Interviewer: The starting design is an antibody Fv against a bacterial BrnT family toxin.

The target sequence is: MFTWDITKAITNHKKHGVSFEEATTIFVDADALDGDDLRHSAHERRRRRIGRSLSGRILFVVYTIRRRGHEKETIRLISARQASRKERQAYTGLAN

The starting heavy chain (HC) and light chain (LC) are: VH: QVQLQQPGAEVVKPGASVRLSCKASGYTFSLYQMNWVKQRPGQGLEWIGNILSLVGFINHNEKFKSKATLTADTSSSTAYMQLSSLTSDDSAVYYCARARVFHKGLAYWGQGTTLTVSS VL: DVQMTQSPASLSVSVGETVTITCRASENVGDYLAWYQQKQGKSPQLLVYAASTLAAGVPSRFSGSGSGTQYSLKINSLQSEDFGSYYCQHTLKLPWTFGSGTKLEIK

Co-folded model of the target and the binder:
């Protein structure tokens, strides 16, 4: 289940050319890379995901995981953009 | 050829911390996740976590999140795992391991470091 | 977490026999399943990944099969160097988890 701020989705799409609808599709990519960023503290719940969307683009998505009581976890999208060269290299395992 | 070199043994006292190392060669270190695996004597294998240094991604098995801290030094192609507040339950062999490609099994293993936590 | 139930826990067999080891996942792991051999005192060695793909250098007498939640490793015409422990592992989602192992002993 995915959620997001609608105003943020609109500004993200204008800025990066990536809809949050497309960004959700990288979560079906079994080869996606996930992790906390070494640059922030262990208390921060923000996660990074590099994955291929259903339209074929490699995206970099920032998200959080929200859990309300005993209900299923919800993925909240924060930002989405196309992956950088380094991020694509990490995803493909190629040094180009 | 891919090689992962680990010290053979470490002996430490309860309550201390230890930093285990895994020196990699034969590939571009920063492009591949380095994994850590625990094996207690006569018991199975437990995945601890991994680190992908090119993009700074770290993942932990939640069981080990407060016990293990993963770091890497790309200039020396070395991965590190620090284990804190050691108890006898931490006595085990610790392996570093790498997949050939993401999600395709751990093809390359170090020889393991035997950690003994002894008073 | 995905739990991996491996059977049998141990097996006593003779050279030349055919052995099947099974692994059941607590949920569908989508063929993201690996098999490892570990000889006493050594690190694990990858035998099979993606449920059925043999790793480089692994003899063809090893084969993996299965899908969904049920997977098997088969060893045809067992050789003396095949004795040791065998572990399955799923690699679909974190944390990656291993089966409890199967010890294969010479009869």
């Amino acid at each position: 289940m995915f959620t997001w701020d609608i105003t943020k989705a609109i500004t993200n799409h204008k800025k990066h050319g990536v809809s949050f609808e497309e960004a959700t599709t990288i979560f079906v990519d079994a080869d996606a890379l996930d992790g906390d960023d070494l640059r922030h503290s262990a208390h921060e719940r923000r996660r990074r995901r590099i994955g291929r969307s259903l339209s074929g683009r490699i995206l970099f998505v920032v998200y959080t995981i929200r859990r309300r009581g005993h209900e299923k976890e919800t993925i909240r999208l924060i930002s989405a953009r196309q992956a950088s060269r380094k991020e694509r290299q990490a995803y493909t395992g190629l040094a180009n | 050829q891919v090689q992962l070199q680990q010290p053979g043994a470490e002996v430490v006292k309860p309550g201390a911390s230890v930093r285990l190392s895994c020196k990699a060669s034969g590939y571009t270190f920063s492009l591949y996740q380095m994994n850590w695996v625990k094996q207690r004597p006569g018991q199975g294998l437990e995945w601890i976590g991994n680190i992908l240094s090119l993009v700074g991604f770290i993942n932990h098995n939640e069981k080990f999140k407060s016990k293990a801290t993963l770091t890497a030094d790309t200039s020396s192609s070395t991965a590190y795992m620090q284990l804190s507040s050691l108890t006898s339950d931490d006595s085990a062999v610790y392996y570093c391991a790498r997949a050939r490609v993401f999600h395709k099994g751990l093809a390359y293993w170090g020889q393991g470091t035997t950690l003994t936590v002894s008073s | 977490d995905v739990q991996m139930t491996q059977s049998p826990a141990s097996l006593s067999v003779s050279v030349g026999e055919t052995v099947t080891i099974t692994c059941r996942a607590s949920e569908n792991v989508g063929d993201y399943l690996a098999w490892y051999q570990q000889k006493q005192g050594k690190s694990p060695q990858l035998l099979v990944y993606a449920a059925s793909t043999l790793a480089a250098g692994v003899p063809s007498r090893f084969s993996g099969s299965g899908s969904g939640t049920q997977y098997s490793l088969k060893i045809n015409s067992l050789q003396s160097e095949d004795f040791g422990s065998y572990y399955c592992q799923h690699t679909l989602k974190l944390p990656w988890t291993f089966g409890s192992g199967t010890k294969l002993e010479i009869k």

With each chain numbered sequentially, how does the antibody sit?

Designer: HC CDR-H2 lies along the target strand running from Leu33 to Asp36 and reaches the helix around Ala90. CDR-H3 and LC Tyr32 meet the target loop around Ala30, while CDR-H1 touches the target's C-terminal end. All structures and all gains or losses in binding here are computed, not measured.

Interviewer: Where does HC Ile51Met with HC Val55Asn, both in CDR-H2, stand against the start?

Designer: Far behind in predicted binding. HC Ile51 rests on target Leu38, and HC Val55 on target Ile50, Glu87 and Ala90. The variant cannot be placed reliably. Polar asparagine may suit that partly greasy patch poorly, but either mutation could be responsible.

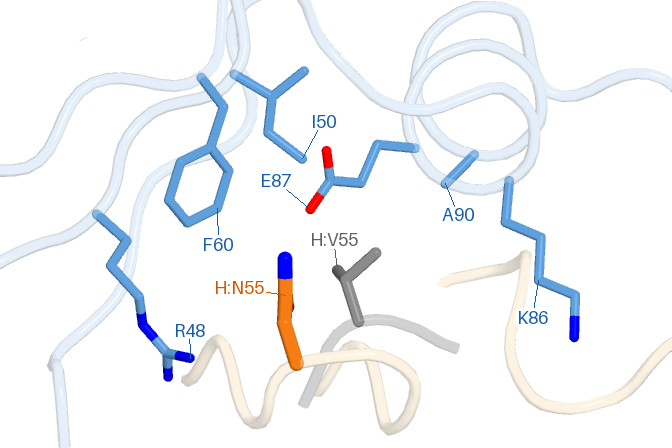
HC Val55Asn near target Ile50, Glu87 and Ala90, with the old side chain gray, the new one orange and the target blue. These views use one predicted model apiece and draw its polar contacts as dashes; a bond that most other predictions lack is treated as absent in the text.

Interviewer: True or false: HC Phe57Tyr, in CDR-H2, strengthens binding.

Designer: False; predicted binding is far weaker. The phenylalanine nestles among target Leu33, Asp34, Gly35, Arg48, Ile50 and Phe60. With tyrosine, no dependable pose emerges, perhaps because this largely nonpolar pocket cannot accommodate a hydroxyl.

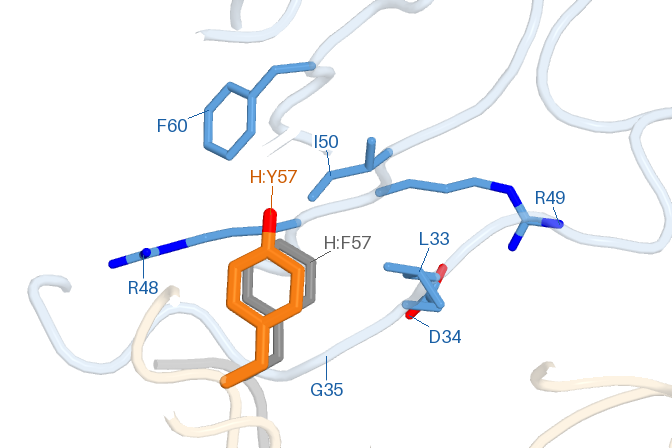
HC Phe57Tyr among target Leu33, Arg48, Ile50 and Phe60.

Interviewer: Which way, if any, does HC Val55Ala with HC Phe102Trp, in CDR-H3, move binding?

Designer: Sharply downward, by prediction. Alanine shortens the side chain facing target Ile50, while tryptophan enlarges the ring lying on target Asp31, Ala32 and Leu33. The new pose is uncertain, and the two effects cannot be separated.

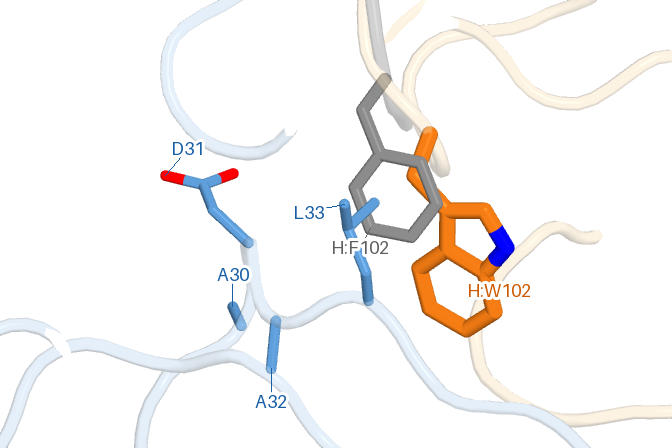
HC Phe102Trp beside target Asp31, Ala32 and Leu33.

Interviewer: Where does LC Tyr32Asn, in CDR-L1, stand?

Designer: Far behind the incumbent, as modelled. The tyrosine leans on target Ala30, and the variant has no trustworthy pose. A short amide probably cannot replace the ring's broad surface.

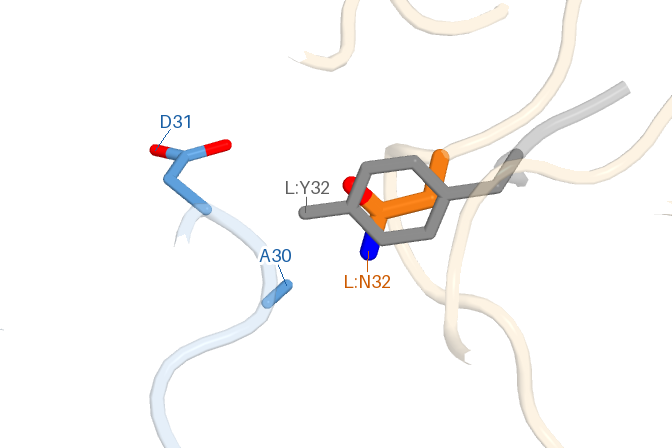
LC Tyr32Asn near target Ala30 and Asp31.

Interviewer: True or false: HC Asn59His in CDR-H2 with HC His103Gln in CDR-H3 improves binding.

Designer: False; computed binding falls a long way. HC Asn59 hydrogen-bonds to target Arg47 and the Asp34 backbone, and HC His103 to the target Ala30 backbone. Both replacements are polar, but hydrogen bonds also need the right geometry. With no clear pose, that explanation remains a guess.

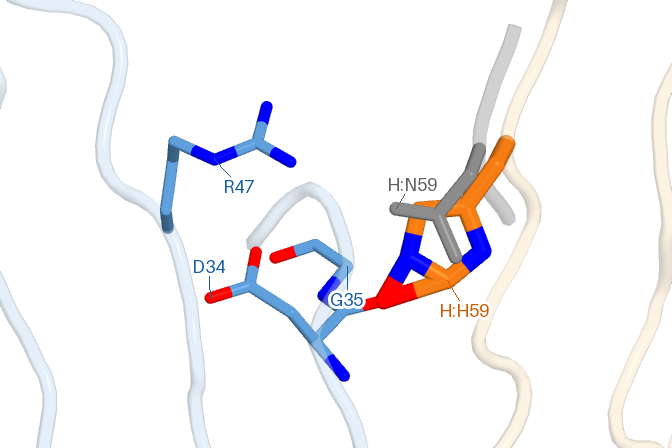
HC Asn59His beside target Asp34, Gly35 and Arg47.

Interviewer: In what direction does HC Leu31Val, in CDR-H1, with HC Asn59Ile move binding?

Designer: Downward, in the prediction. Valine has less reach than the leucine touching target Gln89 and Ala95, and isoleucine cannot make asparagine's side-chain hydrogen bonds. Either could matter, and the pose is again unresolved.

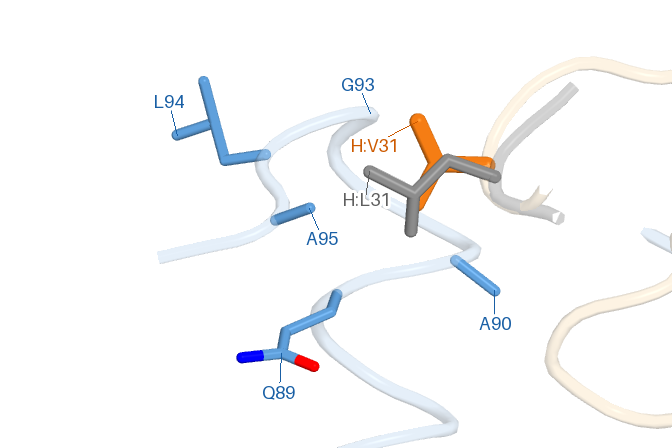
HC Leu31Val near target Gln89 and Ala95.

Interviewer: How does HC Phe102Arg compare with the incumbent?

Designer: It is predicted to be ahead, and becomes the incumbent. Phenylalanine only lay against the target. Arginine keeps the contact with target Leu33, adds one with Tyr91, and hydrogen-bonds to the Asp31 and Tyr91 backbones. LC Tyr32 also gains a hydrogen bond to target Asp31. A long side chain with a donor tip seems to suit this gap between loop and helix.

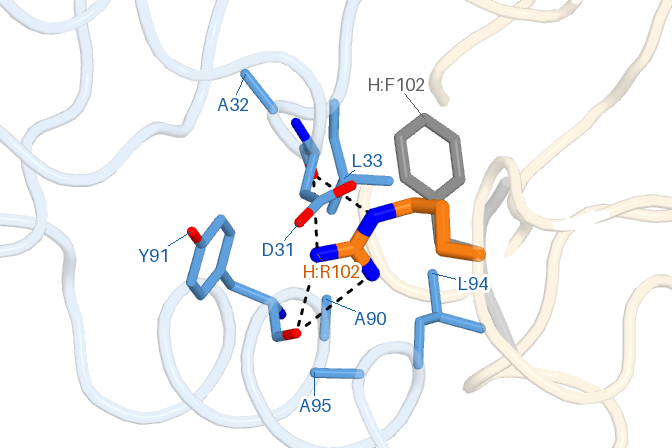
HC Phe102Arg among target Asp31, Leu33 and Tyr91.

Interviewer: True or false: adding HC Gly56Asp, in CDR-H2, strengthens binding.

Designer: True, predicted binding improves, and the mutation is kept. In the incumbent, the glycine has a backbone hydrogen bond to target Arg48, and aspartate retains it. The gains are elsewhere: HC Leu31, Leu54 and Val55 pick up contacts with target Ala95, Gln89 and Ala90, respectively. Replacing flexible glycine may steady the loop.

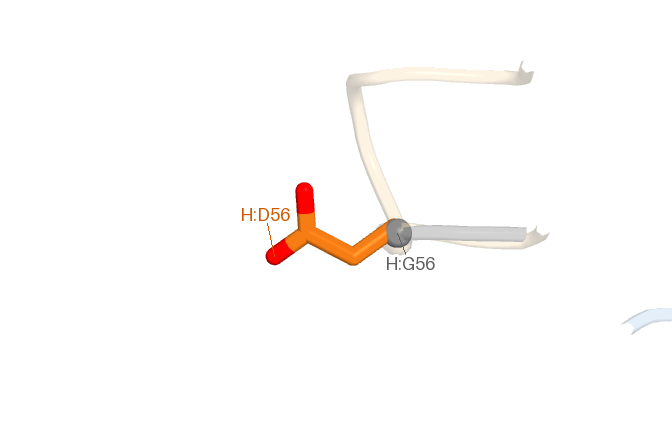
HC Gly56Asp, with no target residue close enough to be drawn.

Interviewer: Which way does HC Leu54Arg with HC Ile58Arg, both in CDR-H2, move binding?

Designer: Upward, as computed, so both join the incumbent. HC Arg54 keeps leucine's contacts with target Lys86 and Ala90 and turns the Gln89 contact into a hydrogen bond. HC Arg58 preserves the backbone pairing with target Asp36 and adds contact with Leu38. Arginine's stem can pack much as the old side chains do, though neither mutation can take the credit alone.

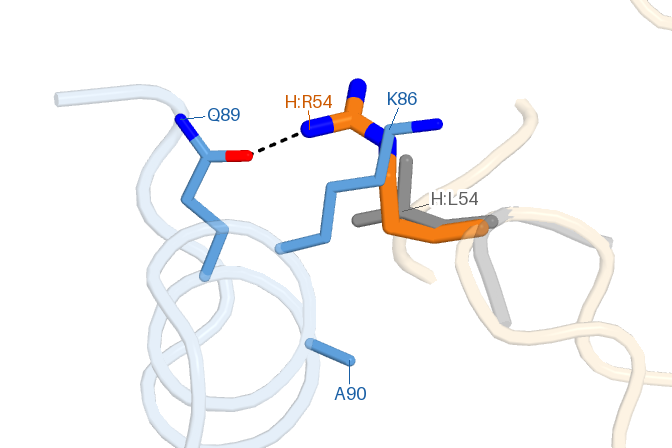
HC Leu54Arg beside target Lys86, Gln89 and Ala90.

Interviewer: Where does HC His103Lys stand?

Designer: Behind the incumbent in predicted binding. Histidine here just touches target Ala30, whereas lysine also bonds to its backbone and reaches Asp31. HC Arg102 gains contacts too. However, HC Arg100 loses its hydrogen bonds to the target Ala90 and Tyr91 backbones, and HC Val101 leaves target Asp31. Those losses may outweigh the local gain.

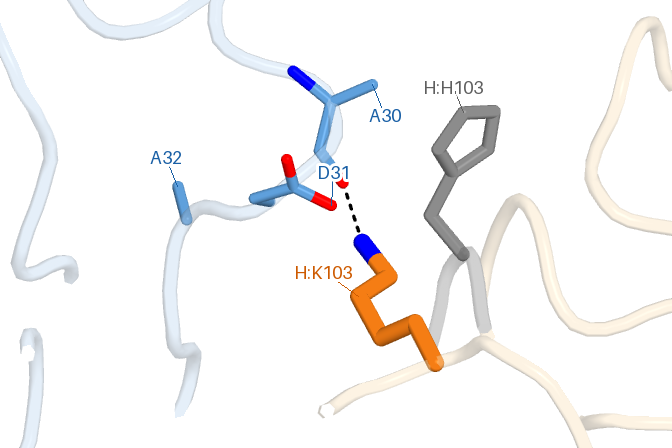
HC His103Lys near target Ala30 and Asp31.

Interviewer: True or false: HC Asp56Asn strengthens binding.

Designer: False; modelled binding is essentially unchanged, and aspartate stays. The backbone hydrogen bond to target Arg48 persists, which suggests that the negative charge is not what matters here.

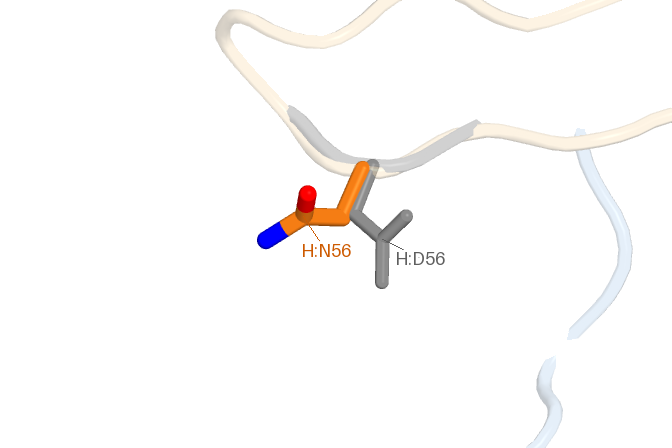
HC Asp56Asn, with no target residue near enough to show.

Interviewer: In what direction does HC Leu52Tyr, in CDR-H2, with HC His103Leu move binding?

Designer: Steeply downward, by prediction. Tyrosine still meets target Leu33, as leucine did, but HC Leu103 has no lasting contact in place of histidine's with target Ala30. HC Leu31 also loses target Leu94. Crowding at one site or lost contact at the other could explain it.

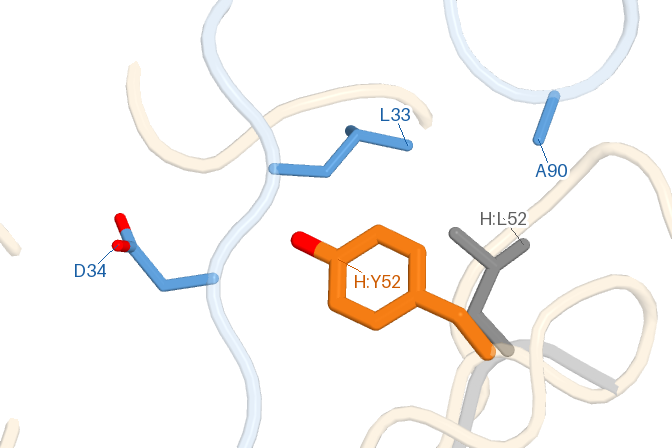
HC Leu52Tyr beside target Leu33 and Asp34.

Interviewer: Where does HC Phe57Tyr stand when made on the present incumbent?

Designer: Far behind, the prediction says. This time there is a pose: tyrosine keeps most of the pocket but loses target Phe60, and HC Val55 loses target Ile50. The hydroxyl plausibly stops the ring from seating fully.

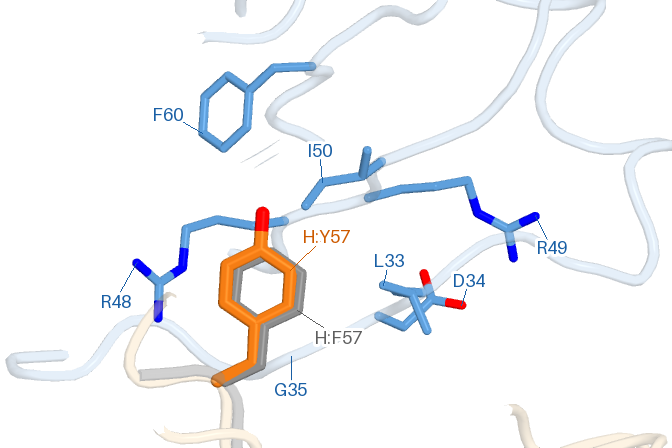
HC Phe57Tyr among target Leu33, Ile50 and Phe60.

Interviewer: True or false: HC Arg102Val improves binding.

Designer: False; computed binding is much weaker. In this incumbent, the arginine's notable feature is its proximity to the like-charged target Arg49, so removing it might look helpful. But valine only grazes target Ala32 and Leu33, HC Val55 and Arg100 lose their hold on target Ala90, and HC Leu31 leaves target Gly93. The long side chain may support its neighbours.

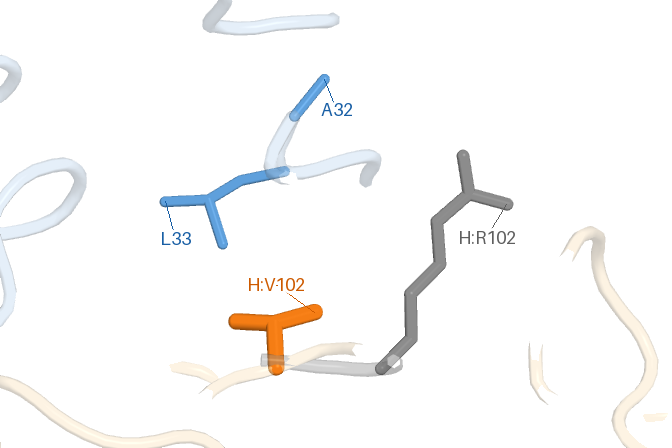
HC Arg102Val near target Ala32 and Leu33, with the old binder laid onto the new pose.

Interviewer: Which way does HC Tyr32Phe, in CDR-H1, move binding?

Designer: Neither way; predicted binding stays about level, and tyrosine remains. Both rings merely brush target Gly93, so the hydroxyl seems dispensable. HC Arg100 loses its bond to the target Tyr91 backbone without evident cost.

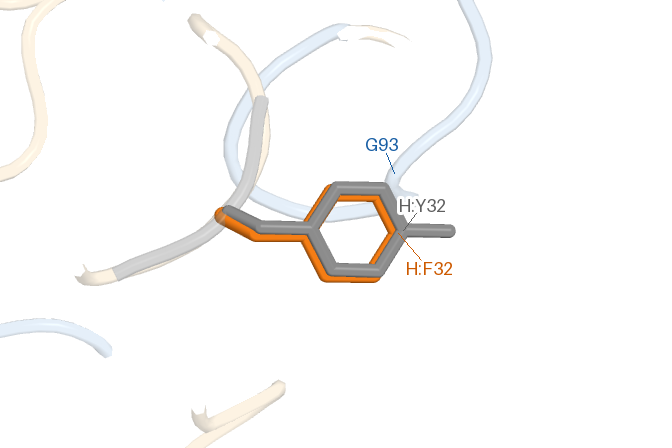
HC Tyr32Phe near target Gly93.

Interviewer: Where does HC Asn59Gln with HC Arg100Val, in CDR-H3, stand?

Designer: Far behind the incumbent, as modelled. The longer glutamine keeps the bond to the target Asp34 backbone but loses Arg47. Valine gives up arginine's bonds to the target Ala90 and Tyr91 backbones and makes no stable contact. HC Arg102 picks up backbone bonds, apparently too little to compensate. The blame cannot be divided.

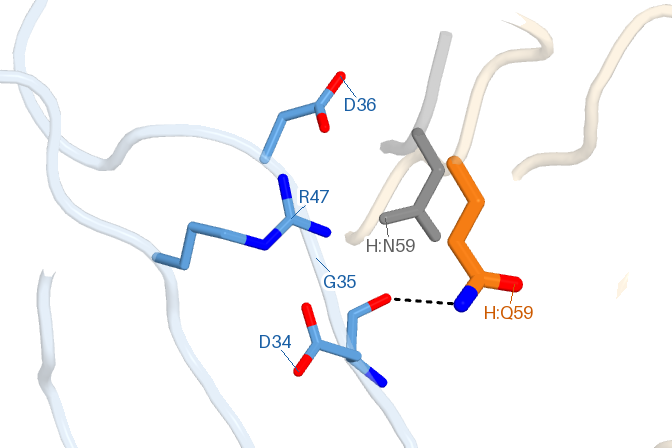
HC Asn59Gln beside target Asp34 and Arg47.

Interviewer: True or false: HC Arg54Gly strengthens binding.

Designer: False; predicted binding weakens. Glycine only skims target Lys86, giving up the Ala90 contact and the Gln89 hydrogen bond, and HC Arg100 loses its bonds to the same helix. A substantial side chain seems useful here, though this does not show that arginine beats leucine.

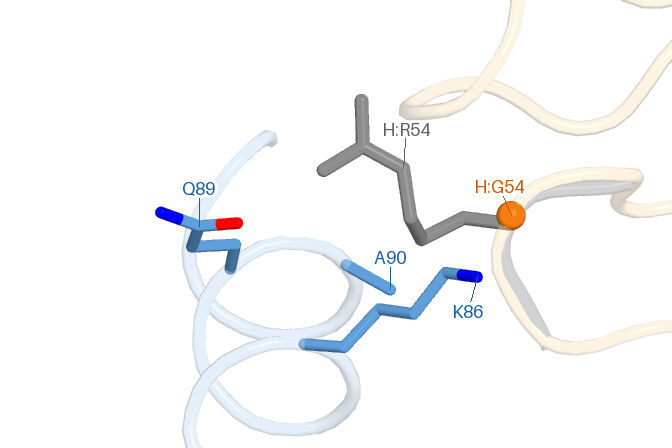
HC Arg54Gly near target Lys86, Gln89 and Ala90.

Interviewer: In what direction does HC Gln33Ile, in CDR-H1, with LC Tyr32Gln move binding?

Designer: Downward, by computation. HC residue 33 has only a glancing contact with target Leu33 either way, while LC Gln32 loses tyrosine's contact with target Ala30. HC Arg100 also loses its helix bonds. The earlier LC Tyr32Asn result points to the missing ring, but this pair does not isolate it.

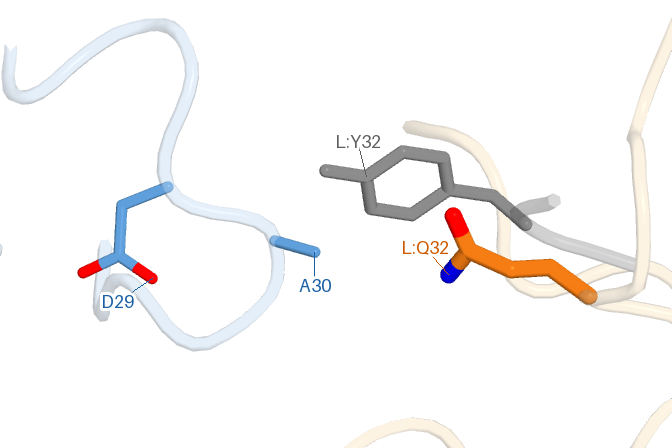
LC Tyr32Gln near target Asp29 and Ala30.

Interviewer: Which design is best overall?

Designer: The one carrying HC Leu54Arg, Gly56Asp, Ile58Arg and Phe102Arg. It is predicted to bind far better than the start, with a confidently modelled interface.

Its sequences are: VH: QVQLQQPGAEVVKPGASVRLSCKASGYTFSLYQMNWVKQRPGQGLEWIGNILSRVDFRNHNEKFKSKATLTADTSSSTAYMQLSSLTSDDSAVYYCARARVRHKGLAYWGQGTTLTVSS VL: DVQMTQSPASLSVSVGETVTITCRASENVGDYLAWYQQKQGKSPQLLVYAASTLAAGVPSRFSGSGSGTQYSLKINSLQSEDFGSYYCQHTLKLPWTFGSGTKLEIK

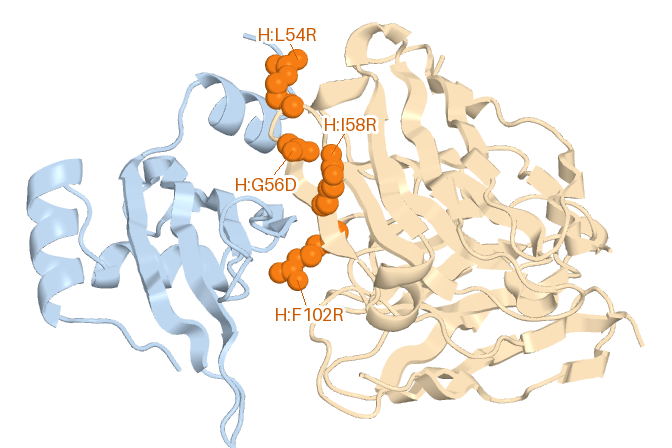
The final complex, with the target pale blue, the binder pale orange and the side chains that differ from the start as orange spheres.

Interviewer: What does this target want from a binder?

Designer: The predictions favor a CDR-H2 that pairs its backbone with target Asp36 and seats HC Phe57 against target Leu33, Ile50 and Phe60. They favor keeping nonpolar HC Val55 beside it and the short amide of HC Asn59 bridging target Asp34 and Arg47, although both were changed only in pairs. At HC 56, aspartate does better than glycine, and asparagine serves about as well.

Long side chains with hydrogen-bond donors are favored at HC 102 and, less certainly, at HC 54, 58 and 100. At target Ala30, the predictions prefer the rings of LC Tyr32 and HC His103.

They argue against a hydroxyl on HC Phe57, a small residue at HC 54 or 102, and an amide in place of LC Tyr32. They also caution against mutations that gain a local contact while loosening the hold on the target helix around Ala90.